# Shaping a minibinder against octopus Translin

The target is Translin from Octopus bimaculoides: MAHESDLTLMFASFQKYLDSEREIREKIREAVNDLEDTAREVLTLLQSIHQVENHERVPEICEKAKGYFSKIKEQYANIASKVPDNQFYRFHDHWRFVTQRLSFLAAFLFYLQYHGLICYEDTAEMLGLRVDRKHGFHLDLEDFLMGLLQLATELVSDKSC

The starting minibinder is: MILKKIIRYMVKELKKQGNSSDSTFEIIIRLFPKNGGSDEDLVEVVPILEEALEEFEDDDDDDDDDDEELEELEEER

Co-folded model of the target and the binder:
């Protein structure tokens, strides 16, 4: 028959687990917030290219935007350091949307410089992410594809003026 | 035109990653509404997607699609 002390130890163990979970989520959220702030800065910078007065400044704006990606790589490495081993998909929703946005921004930057569509592997390289989903923190393929769809929307909406 | 290019490119990347034509179709149809697409947009997307899947699967030159060749040339240079 279980003693009250045995139930107390079981509840204490559950509470320790819950506290550890909360700490992991909080650290991930903080790291993702930093990445989101950087992504917002890049988005604002690249979207200024749609203004007529900036047409001759496209190379300058692209070079400035490229400068953010070393910081983005560091921010992804920081997020990856917070995610427990083999638990990428468990926490993926925390960075799903910012990764879709950054995939779009990488594709938009590439399109502005080369008039072509960036590939999955080059996008991952720009973000400092692996493409091998089985071996840790990586660029989710569907997040990359969502980035391409966002590029389509960006290019169509600008031309509708 | 740009939407057609992007859909064709998405098909190419999904096939390169090992997805079947059925899986590729399902993925793109599932993703498109998440980007804010409407049912009316899907009416436009489905024919483009089906055409791309046929073209990519056979890897043959389809004379019915020759009118699209200018778009490809412009992309490359």
């Amino acid at each position: 028959m279980a003693h009250e002390s045995d139930l107390t130890l079981m509840f204490a163990s559950f509470q320790k687990y819950l506290d550890s979970e909360r700490e992991i989520r909080e650290k991930i959220r903080e790291a993702v917030n930093d990445l989101e702030d950087t992504a917002r800065e890049v988005l604002t910078l690249l979207q200024s290219i749609h203004q007529v007065e900036n047409h001759e400044r496209v190379p300058e704006i692209c070079e400035k935007a490229k400068g953010y990606f070393s910081k983005i790589k560091e921010q992804y490495a920081n997020i990856a350091s917070k995610v427990p081993d083999n638990q990428f998909y468990r926490f993926h929703d925390h960075w799903r949307f910012v990764t879709q946005r950054l995939s779009f921004l990488a594709a938009f930057l590439f399109y502005l410089q080369y008039h072509g569509l960036i590939c999955y592997e080059d996008t991952a390289e720009m973000l400092g992410l692996r493409v091998d989903r089985k071996h840790g923190f990586h660029l989710d393929l569907e997040d990359f594809l969502m980035g391409l769809l966002q590029l389509a929307t960006e290019l169509v909406s600008d031309k509708s003026c | 035109m740009i939407l057609k290019k992007i859909i064709r490119y998405m098909v190419k990347e999904l096939k390169k990653q090992g997805n079947s034509s059925d899986s590729t179709f399902e993925i793109i149809i599932r993703l498109f509404p998440k980007n804010g697409g409407s049912d009316e947009d899907l009416v436009e997307v489905v024919p483009i997607l089906e055409e791309a899947l046929e073209e990519f699967e056979d890897d043959d030159d389809d004379d019915d699609d020759d009118d699209e060749e200018l778009e490809e040339l412009e992309e490359e240079r």

Every structure and outcome here reflects a computer model's view of the interface, and none is a lab measurement.

## The hydrophobic core and its polar rim

Tested against the starting design, our initial baseline, I6K/M10Q is predicted to underperform badly. In the baseline's first helix, I6 nestles against the target's L117, L148, L151 and A152, while M10 rests on its L145 and L149. The variant cannot be placed reliably on the target, probably because a charge and a polar amide make poor partners for so many leucines.

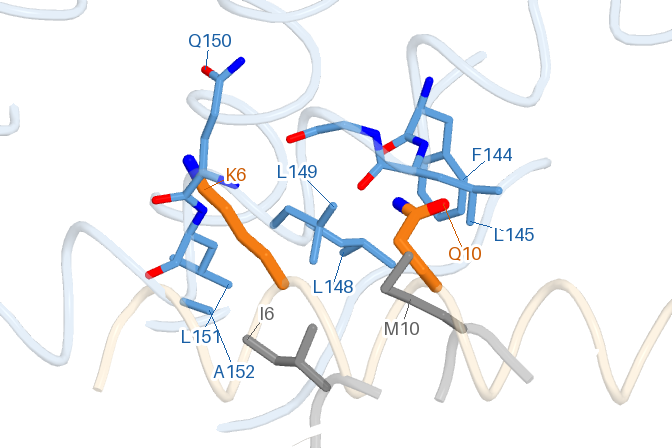
I6K/M10Q laid onto the baseline pose near target L145, L148, L149 and A152, with old side chains gray, new ones orange and target residues blue. Throughout, dashed lines are the polar contacts of just the one model drawn; the text goes by what most predictions agree on, which may be fewer bonds.

With K16N/R30N, the predicted hold on the target is looser. K16 on the binder's first helix forms a salt bridge with target E121, and R30 on its second helix forms another with target E142. Neither short, neutral asparagine keeps a stable contact. The lost charge pairing is a likely cause, though the two edits cannot be separated.

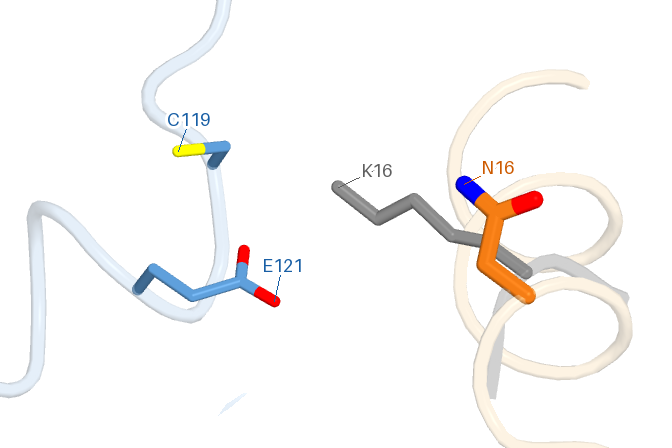
K16N beside target C119 and E121.

Q17L/K34Q renders the binder less potent in the prediction. Q17, on the first helix, lies against target Y120 and L141, and K34, on the second, against target M146. Both replacements lose touch with the target, and a new hydrogen bond from binder N35 to target Q150 apparently does not compensate.

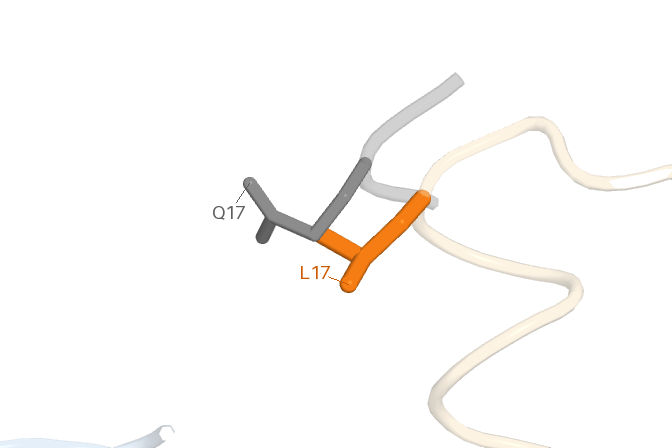
Q17L, with the old binder laid onto the new pose and no target residue close enough to draw.

I6M/E13L leaves the modelled interaction essentially undisturbed. M6 touches the same four target residues as I6, suggesting that this pocket accepts different nonpolar shapes. E13, also on the first helix, sits near the like-charged target E121; leucine removes that pairing and meets target Y120, L141 and F144. This looks helpful but brings no net gain, so the baseline stands.

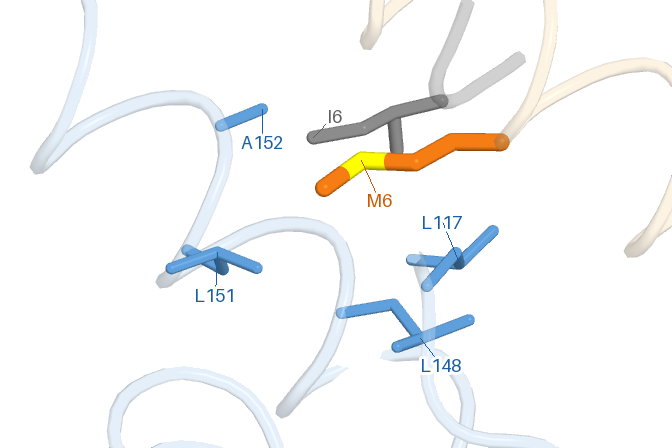
I6M among target L117, L148, L151 and A152.

The E13D/F32M variant is predicted to fall far short of the baseline, and it has no dependable placement on the target. Aspartate keeps the negative charge at position 13 on a shorter arm, while methionine replaces a second-helix aromatic ring that leaned on target L149. The contacts do not reveal which edit does the damage.

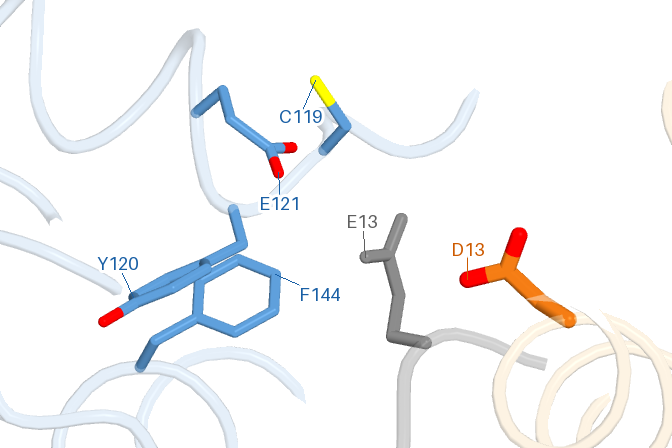
E13D laid onto the baseline pose, near target C119, Y120, E121 and F144.

Next comes L3A/L31F, and the computed grip is much looser. L3, on the first helix, only grazes target A152, whereas L31, on the second, fits against target E142, L145 and M146. Again, no trustworthy binding arrangement emerges. A rigid phenyl ring may be too bulky at position 31, although L3A could also contribute.

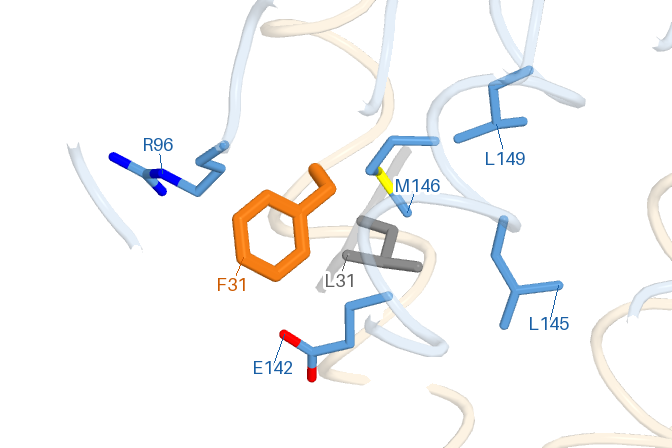
L31F with target R96, E142, L145, M146 and L149.

## The first helix and the target's loop

K5R/I6V makes the binder more potent, according to the prediction. K5 only brushes target L117, but R5 reaches the backbone of target H115 with a hydrogen bond. The smaller V6 keeps its contacts with target L117, L148 and A152 while giving up L151. Either the new bond or a more comfortable fit could be responsible. Both edits enter the baseline.

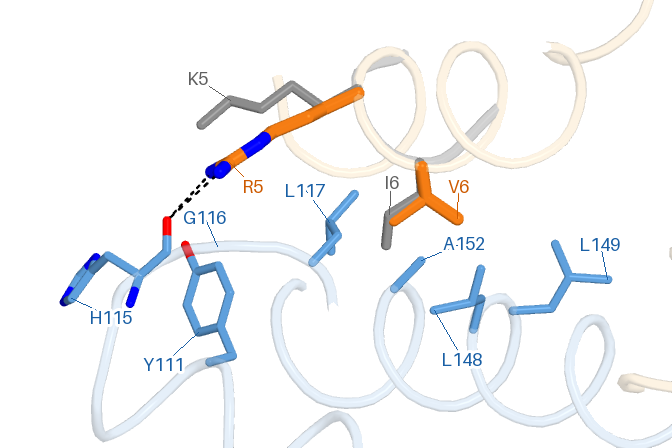
K5R/I6V near target H115, L117, L148 and A152.

With R5K/R30I, the modelled interaction is severely undermined. Restoring lysine removes the hydrogen bond to target H115, and I30 cannot replace the salt bridge to target E142. The binder shifts, picking up contacts with target F144, T153 and V156 but losing the bridge from its K16 to target E121. Both replacements of R30 have now accompanied a decline, which suggests that its charge matters.

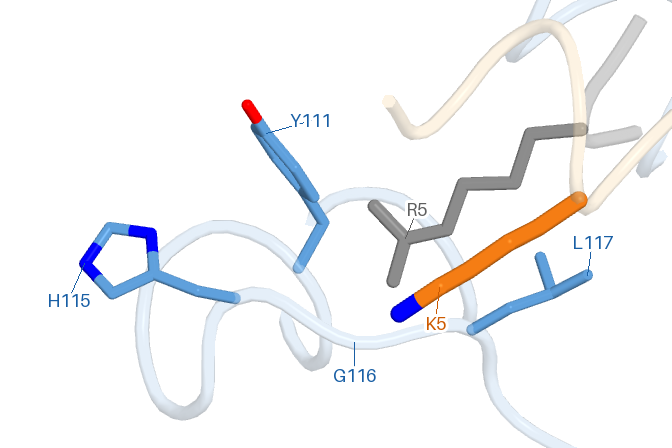
R5K beside target Y111, H115, G116 and L117.

R5H/M10I is predicted to perform about like the baseline, which stays in place. H5 also lacks the hydrogen bond to target H115, and I10 touches target L148 and L149, where methionine touched L145 and L149. The binder shifts and loses its K16 salt bridge, but its I2 gains target G116 and its L3 gains target A152 and V156. Those contacts may offset the losses, and position 10 appears to tolerate another nonpolar residue.

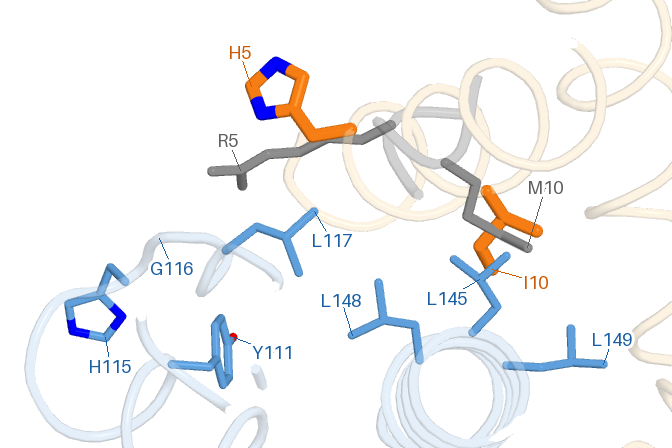
R5H/M10I with target H115, L117, L145, L148 and L149.

For E13K/Q17N, the expected hold is looser. In the current baseline, E13 rests against target C119 and F144. K13 instead meets target Y120 and L141 and forms a salt bridge with E121, while N17 keeps L141 but loses Y120. The binder also loses its K16 bridge to E121 and its R5 hydrogen bond, so the charge reversal seems to trade one bridge for another at a cost elsewhere.

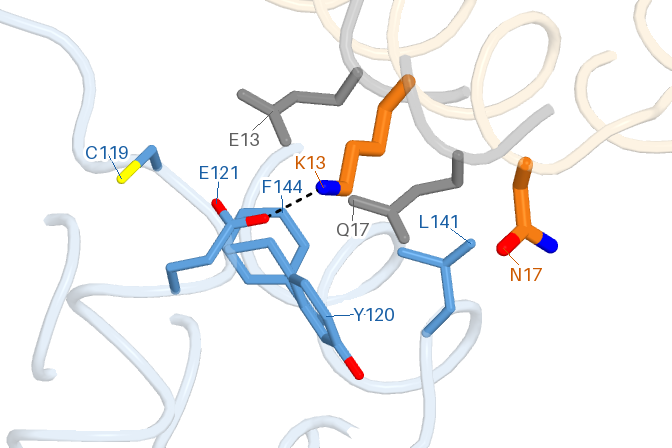
E13K/Q17N near target Y120, E121, L141 and F144.

Y9H/I27T renders the binder far more potent in the prediction. Y9, on the first helix, hydrogen bonds to the backbone of target L117 and C119. H9 bonds to the backbone of L117 and I118 and still lies against L117 and L148, while binder E13 gains a hydrogen bond to the backbone of target Y120.

On the second helix, T27 only skims target E142 and L145, as I27 did. The smaller ring at position 9 may let the helix sit better against the loop, but it is never tested alone. Both edits are carried forward.

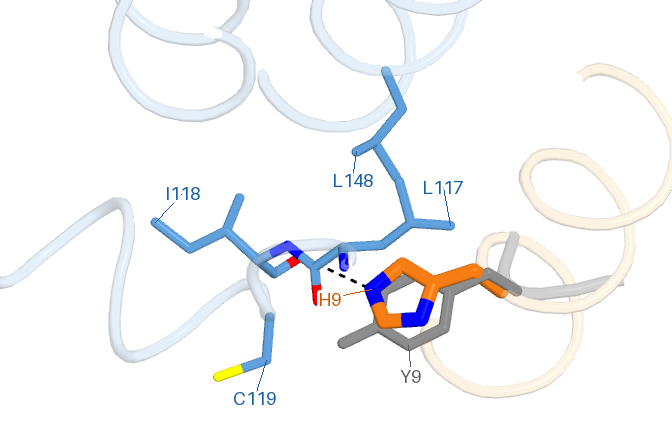
Y9H against target L117, I118, C119 and L148.

## The edges of the interface

Q17W/N35S leaves the computed interaction much as it was and is not kept. Q17 now hydrogen bonds to target E121; tryptophan gives up that bond and the L141 contact, lying against target Y120, E121 and V131. On the second helix, N35 hydrogen bonds to target T153 and the backbone of L149, whereas serine simply touches M146 and L149. The new surface contacts may balance the lost bonds.

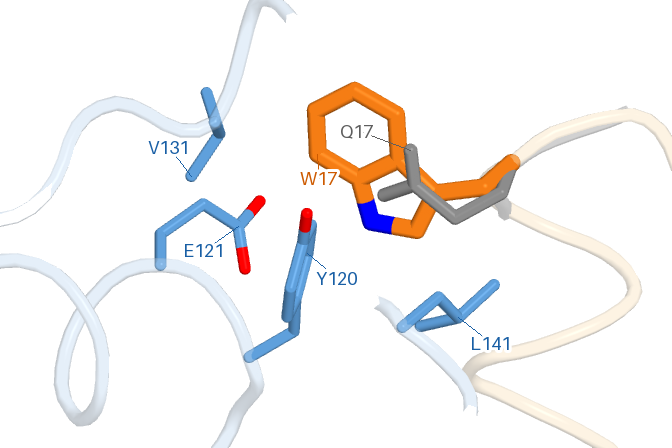
Q17W with target Y120, E121, V131 and L141.

N35A/P47A is predicted to outperform the baseline and becomes the new one. Alanine sheds both of the N35 hydrogen bonds and sets its methyl group against target M146 and L149, a nonpolar patch that plausibly suits it. Position 47, in the binder's third helix, makes no lasting target contact before or after. Replacing proline could steady that helix, so the gain may come from either site.

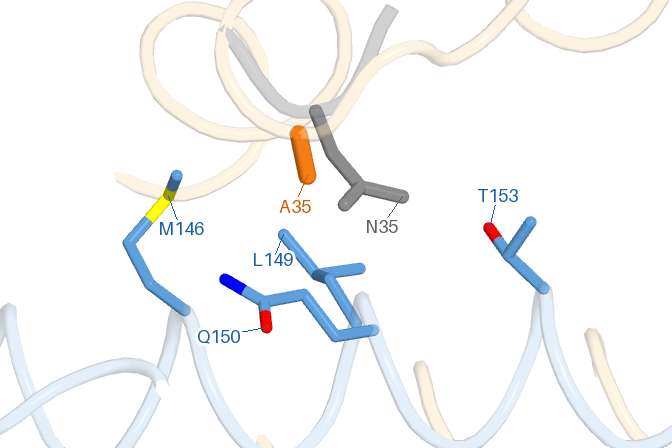
N35A near target M146, L149, Q150 and T153.

With K16Q/F32T, the modelled hold loosens. Q16 loses the salt bridge to target E121, and the hydrogen bond from binder Q17 to that glutamate goes too. Position 32 only brushes target L149 with either side chain. As with K16N, the missing positive charge is a reasonable suspect, though F32 might also support the binder's own fold.

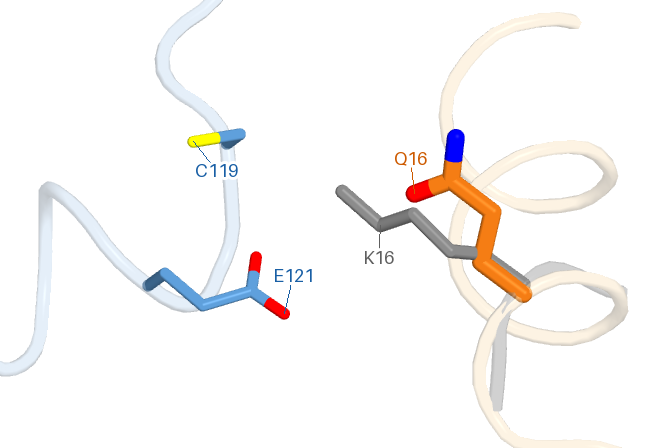
K16Q beside target C119 and E121.

Q17N/S38T makes the binder neither more nor less potent in the prediction, so the baseline remains. N17 keeps target L141 but no longer reaches Y120 or E121, and binder H9 loses its hydrogen bond to target L117. Position 38, in a binder loop, stays clear of the target. This tolerance hints that E13K was the costlier half of E13K/Q17N, although the baseline has since changed.

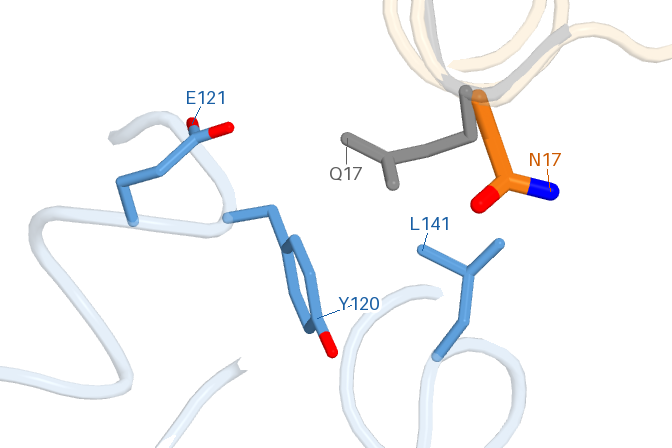
Q17N with target Y120, E121 and L141.

Under R5N/E13N, the predicted interaction is largely undisturbed, and neither edit is adopted. N5 loses the hydrogen bond to target H115, again suggesting that it is dispensable. N13 drops target C119 and the like-charge pairing with E121, but retains F144 and the bond to the Y120 backbone. Binder H9 and F32 gain contact with target I118 and L149, respectively, perhaps evening things out.

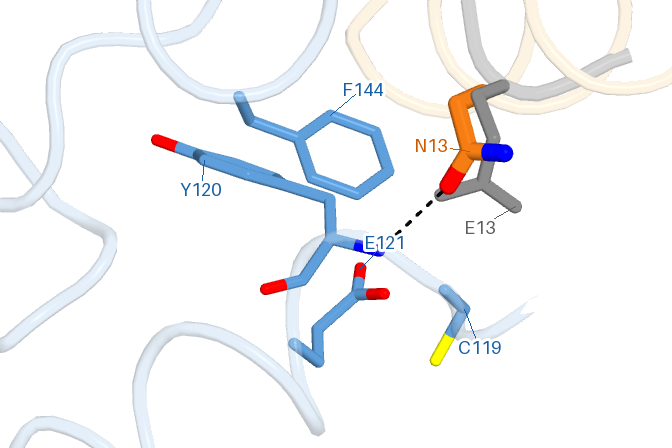
E13N near target C119, Y120, E121 and F144.

## What Translin wants from a binder

The best design carries K5R/I6V/Y9H/I27T/N35A/P47A. It has a confidently modelled interface and is predicted to bind far better than the starting design.

Its sequence is: MILKRVIRHMVKELKKQGNSSDSTFETIIRLFPKAGGSDEDLVEVVAILEEALEEFEDDDDDDDDDDEELEELEEER

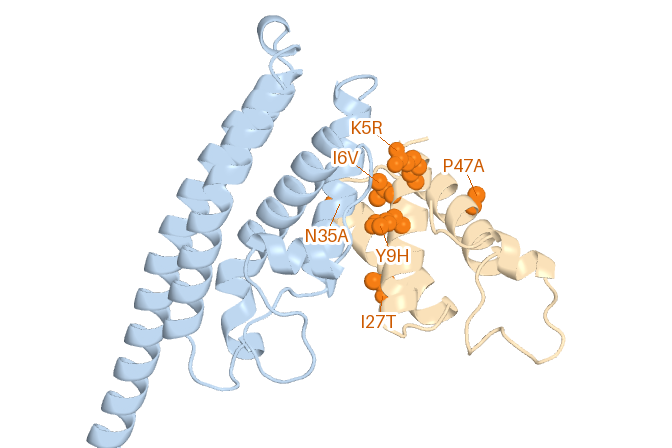
The whole final complex, with the target pale blue, the binder pale orange and side chains that differ from the start as orange spheres.

The predictions favor a nonpolar core, with binder V6, M10, L14 and L31 covering the target's leucine-rich surface at L117, L145, L148 and L149, and binder I2 meeting target Y111 and L155. Binder positions 6 and 10 accept other nonpolar shapes. Along the target's loop, the favored design uses histidine at position 9 to hydrogen bond with the backbone of L117 and I118. Near target M146 and L149, it uses a small alanine at position 35 and keeps K34.

At the rim, the predictions favor positive side chains at binder positions 16 and 30, facing target E121 and E142. Positions 5 and 17 are more forgiving, and position 13 tolerates glutamate, leucine or asparagine.

Since the edits come in pairs, the warnings are inferences. The predictions argue against charged or polar residues at binder positions 6 and 10, extra bulk at 31, neutral residues at 16 and 30, and aspartate or lysine at 13. Replacing F32, or making the Q17L/K34Q pair of edits, also calls for caution.